# Shaping a minibinder for SKP1-related D

The target is SKP1-related D, from the melanogaster subgroup of fruit flies: MDAPTIKLESSDGVIFSTEVKAAKLSETIKTMLEVSAVENDENAVVPLPKVNAFILNKILTWAYHHKDDDDQAAEGEELTPQSPHDISPWDANFINVDQPILFEITVAANYLEIKGLEDLCCKTLANMIRGKTPEEIRQTFNIEDDLPIDTAELGEDL

The starting binder has 87 residues: DEEEEEEDEEERKERIERIRIVRRYFRRQMEKVSKKNLEALLKKGKKKDDDEEEIEELKKIMERFFVKVFAESDDLGELKMEILNSQ

Two binder helices lie against a largely helical target surface, where nonpolar Phe103, Leu125, Ile129 and Pro134 are bordered by charged residues. All structures and outcomes here are computed predictions, untested by experiment. Each variant mutates the best binder so far, called the parent, and is compared with it.

## The contact faces of both helices

On helix 1, the binder's Arg24 sits near the target's like-charged Arg138, and its Val33 touches target Val107. Is binding preserved in the R24E, V33S variant? No, predicted binding is reduced, and no reliable bound structure emerges. Any relief from repulsion may be outweighed by losing valine's nonpolar contact.

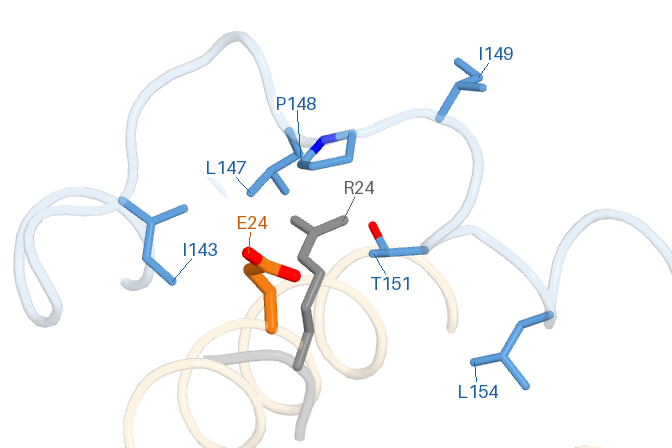
R24E near target Ile143, Leu147 and Ile149, with the old side chain gray, the new one orange and target residues blue. In every panel, a dashed line is a polar contact in that particular model; the discussion ignores those that don't recur across predictions.

Binder Ile21 rests against target Pro134 and Arg138, while Phe65, on helix 2, meets target Thr106, Cys121, Cys122 and Leu125. What do I21G and F65Y mean for target engagement? Much weaker predicted engagement, with no dependable placement. Glycine may leave a hole, or tyrosine may bury an unpartnered hydroxyl.

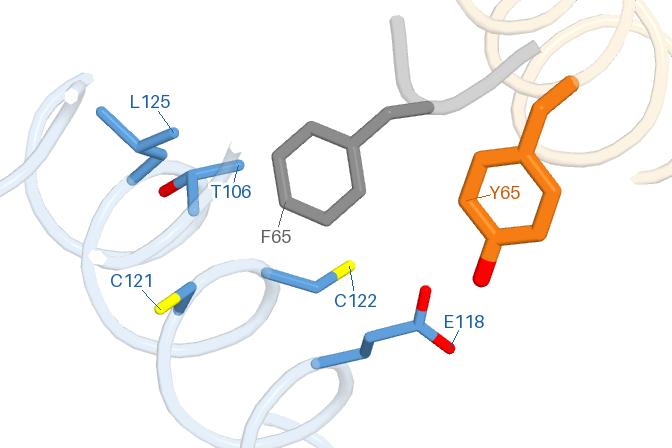
F65Y, laid onto the parent's pose, among target Thr106, Cys121, Cys122 and Leu125.

Binder Lys36 grazes target Glu104. Binder Glu72 touches target Pro84 and Cys122, and its backbone hydrogen-bonds to Arg130. How would K36F and E72T change the interaction? They likely wouldn't, by prediction, so the parent stays. Phe36 only skims the target and Thr72 shifts to target Ala126, suggesting that both positions tolerate change.

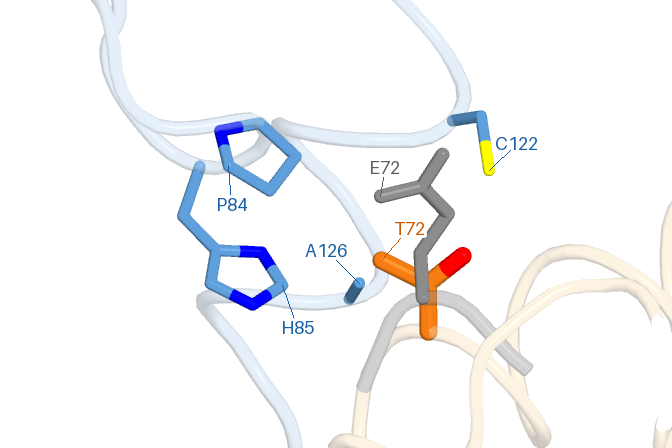
E72T beside target Pro84, Cys122 and Ala126.

Binder Ile21 lies against target Pro134 and Arg138, whereas binder Glu31 has no lasting contact. Would I21Y with E31N make a stronger or weaker binder? Far weaker in the prediction, which finds no convincing complex. A tyrosine ring may be too bulky for the space isoleucine fills.

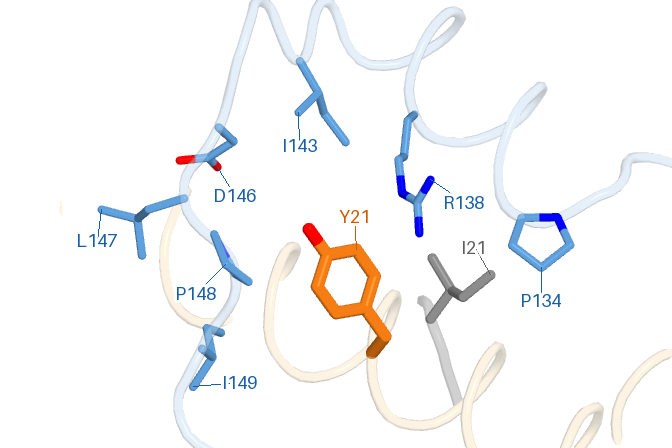
I21Y near target Pro134, Arg138 and Ile143.

## Around the target's Ala126 and its tail

Binder Ser73 touches target Ala126 and Ile129, while binder Arg27 has no regular partner. Gain, loss or no change from R27H and S73A? A predicted gain, and this variant becomes the parent. His27 remains unengaged, Ala73 sits on target Ala126, and binder Arg24 gains a salt bridge to target Asp146. Alanine plausibly suits this nonpolar patch better than serine, though neither mutation is tested alone.

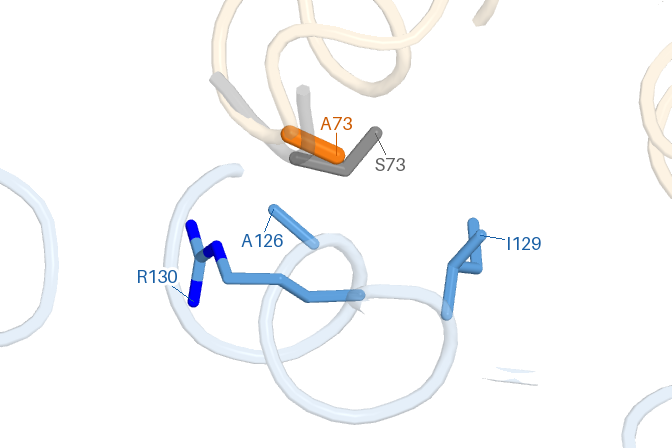
S73A beside target Ala126, Ile129 and Arg130.

Binder Arg20 reaches Thr151 and Leu154 in the target's tail. Binder Phe65 and Glu72 both contact target Cys122 and nearby residues. Is the R20K, F65A, E72D variant a gain or a loss for binding? Seemingly a loss, as modelled. Asp72 forms a salt bridge with target Arg130, but Lys20 and Ala65 lose steady contact. Removing so much nonpolar surface at 65 is one likely cost.

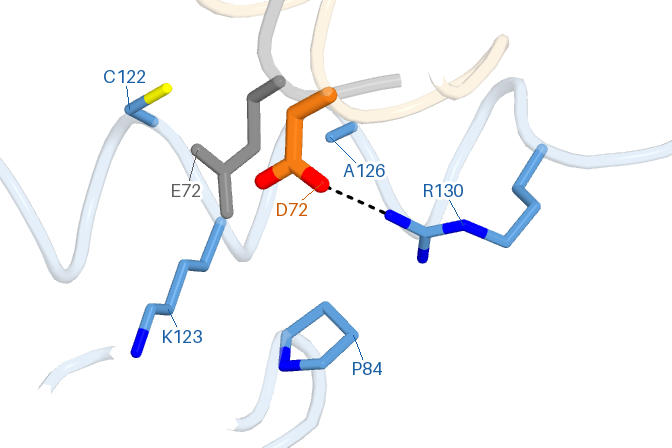
E72D near target Lys123, Ala126 and Arg130.

Besides Arg20 on the tail, the binder places Ile21 on target Pro134 and Phe26 on target Phe103. Does binding survive R20I, I21F and F26Y? No, it is predicted to fall sharply, leaving no trustworthy structure. Crowding at 21 is again plausible, but a lost hydrogen bond at 20 or the added hydroxyl at 26 could contribute.

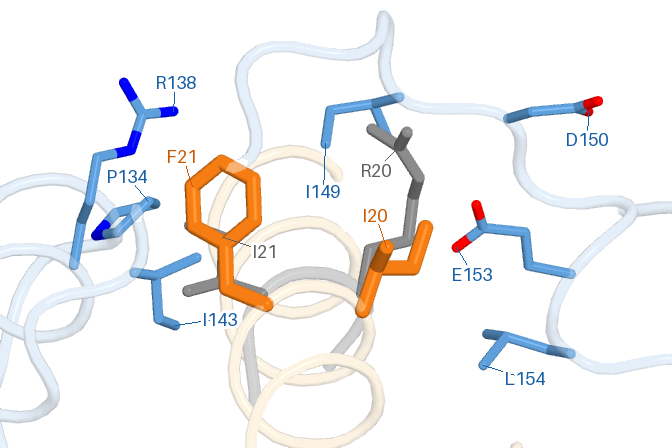
I21F and R20I with target Pro134, Arg138, Ile149 and Leu154.

Binder Arg20 hydrogen-bonds to the backbone of target Thr151, and binder Ala73 touches target Ala126. What follows for engagement from R20W and A73L? Probably no change in predicted engagement, and neither is kept. Trp20 leans on target Ile149 and Leu154, and Leu73 extends to target Ile129 and Arg130. Hydrogen bonds lost at binder positions 20 and 72 may offset the extra packing.

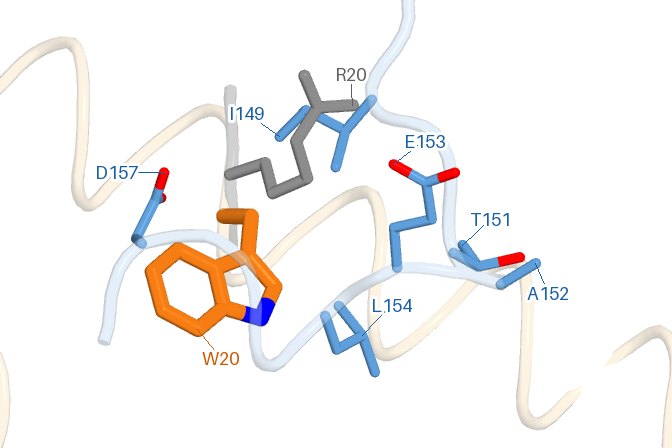
R20W near target Ile149, Thr151 and Leu154.

Binder Arg18 lies across target Pro134 and Ile137, with binder Ala73 still on target Ala126. How would R18G and A73S alter the interaction? They are predicted to weaken it. Gly18 hardly reaches its old partners, and Ser73 recovers its original contacts. Glycine probably costs packing and helix stability, while serine may undo part of the earlier gain.

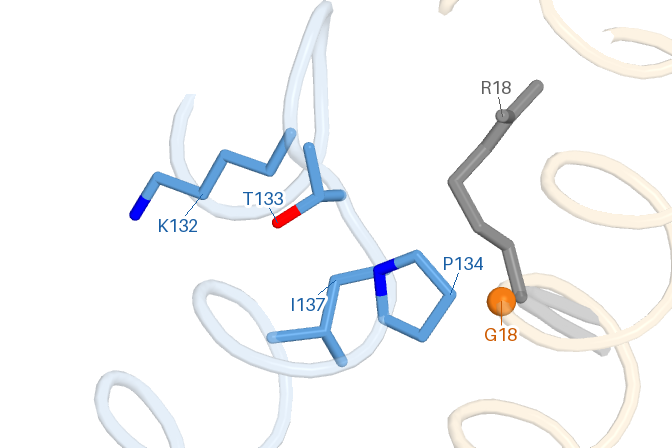
R18G beside target Pro134 and Ile137.

Binder Lys68 brushes target Glu118 and Cys122, near where binder Ala73 meets target Ala126. With K68A and A73G, is the binder stronger or weaker? Weaker, by prediction. Ala68 only grazes Cys122, and Gly73 trades Ala126 for a faint touch on target Arg130. Position 73 appears to need at least a methyl group, although losing the lysine may also matter.

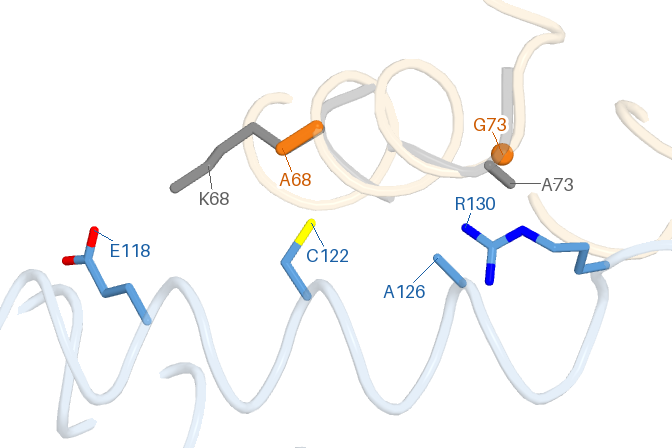
A73G and K68A with target Glu118, Cys122, Ala126 and Arg130.

## Around the target's Phe103 and Cys122

Binder Gln29 touches target Phe103, binder Glu72 spans target Cys122, Lys123 and Ala126, and binder Leu42 makes no consistent contact. Do Q29E, L42A and E72I bring gain, loss or no change? A computed gain, and all three join the parent. Glu29 keeps its partner, Ile72 covers Cys122 and Ala126, and binder Arg24 and Arg28 gain hydrogen bonds to the target backbone. Isoleucine may suit its nonpolar neighbors better than glutamate, but its share is unknown.

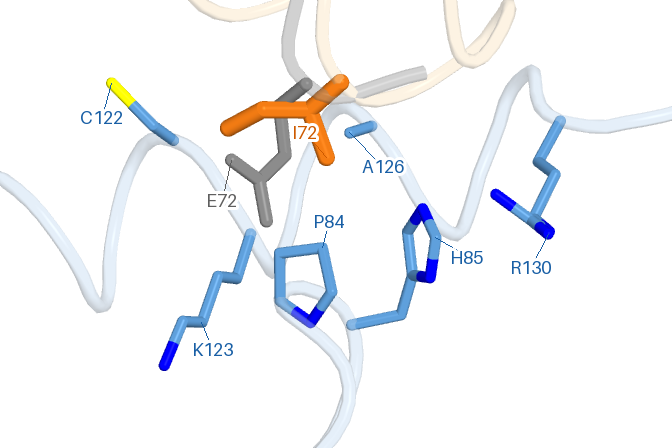
E72I among target Cys122, Lys123, Ala126 and Arg130.

Binder Glu29 and Lys68 now rest on target Phe103 and Cys122, respectively. Would you call E29W with K68F a gain or a loss? Seemingly a large loss in predicted binding. Without a credible complex, contacts cannot explain it, though either ring might crowd the interface.

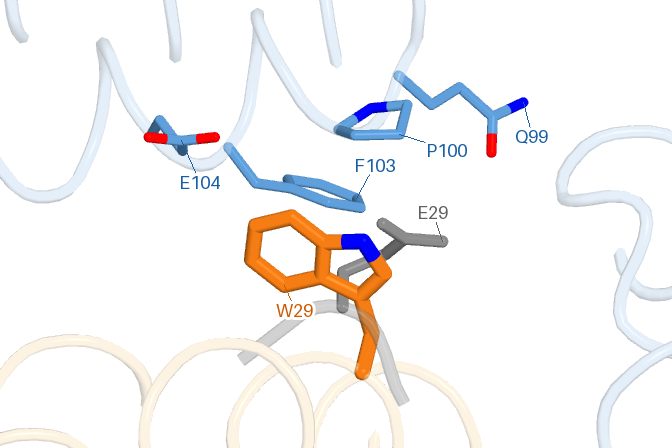
E29W near target Gln99, Pro100 and Phe103.

Binder Arg28 hydrogen-bonds to the backbone of target Phe141 and Asn142, binder Glu57 pairs with target Lys50, and binder Ile72 covers target Cys122 and Ala126. Is binding preserved with R28N, E57W and I72M? Yes, predicted binding is essentially preserved, and the parent stands. Asn28 lets go, Trp57 meets target Lys50, Val107 and Tyr111, and Met72 adds target Lys123. New packing may balance the lost polar contacts.

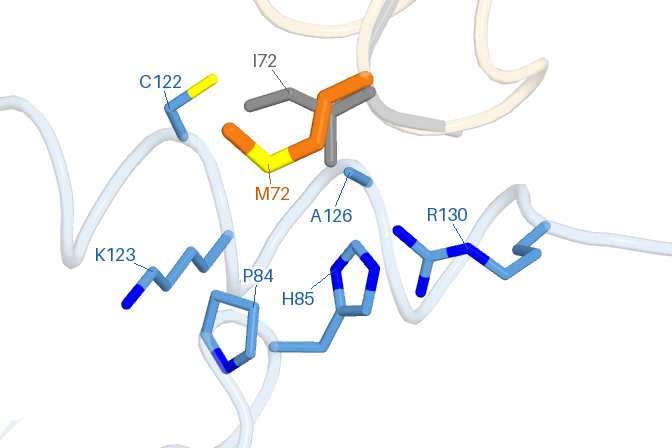
I72M beside target Cys122, Lys123 and Ala126.

Binder Tyr25 nestles among target Phe103, Leu125 and Phe141 and hydrogen-bonds to Gln99. Binder Val33 touches target Phe103, Glu104 and Val107. What should Y25F and V33I do to engagement? Probably nothing, the prediction suggests, so the parent is unchanged. Phe25 keeps the packing without the hydrogen bond, and Ile33 loses Val107. The ring seems to matter more than its hydroxyl.

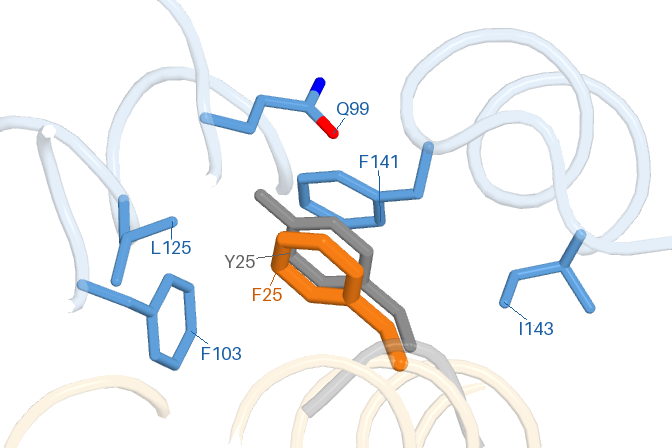
Y25F among target Gln99, Phe103, Leu125 and Phe141.

Binder Tyr25 shares target Phe103 with binder Phe65, which also contacts target Thr106, Cys121, Cys122 and Leu125. How would Y25F and F65L change the interaction? They are predicted to strengthen it, and both are kept. Phe25 stays in its pocket, Leu65 meets target Thr106, Val107, Asn110 and Glu118, and binder Lys68 gains a salt bridge to Glu118. Since Y25F with V33I changes little, a better fit by leucine is plausible, though F65L is never tested alone.

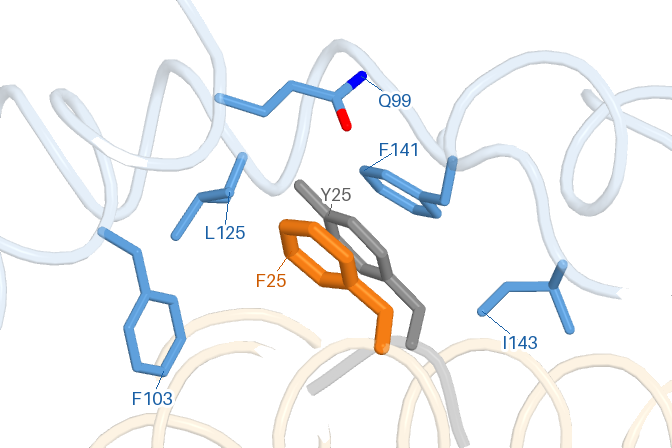
Y25F with target Gln99, Phe103, Phe141 and Ile143.

## The whole interface

The best design carries Y25F, R27H, Q29E, L42A, F65L, E72I and S73A, and is predicted to bind far better than the start: DEEEEEEDEEERKERIERIRIVRRFFHREMEKVSKKNLEALAKKGKKKDDDEEEIEELKKIMERLFVKVFAIADDLGELKMEILNSQ

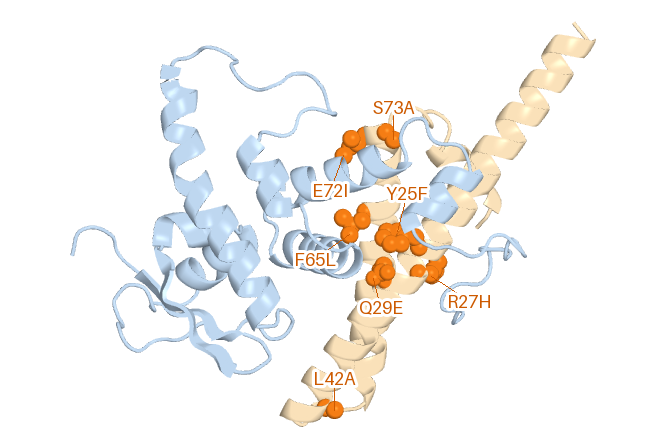
The final complex, with the target pale blue, the binder pale orange and side chains that differ from the start as orange spheres.

The predictions favor a closely fitted nonpolar core. On binder helix 1, that means isoleucine at 21 against target Pro134, and phenylalanines at 25 and 26 against target Phe103. On helix 2, it means leucine at 65 near target Thr106, a nonpolar side chain such as isoleucine at 72, and alanine at 73 on target Ala126, where leucine also seems tolerated.

Around that core, the favored design keeps long charged side chains: binder Arg18, Arg24 and Arg28 reach the target backbone, and binder Lys68 pairs with target Glu118 and Asp119. Because mutations come in groups, the warnings are inferences, but the predictions argue against glycine at 18, 21 or 73, aromatic rings at 21, alanine or tyrosine at 65, and bulky rings at 29 and 68 together.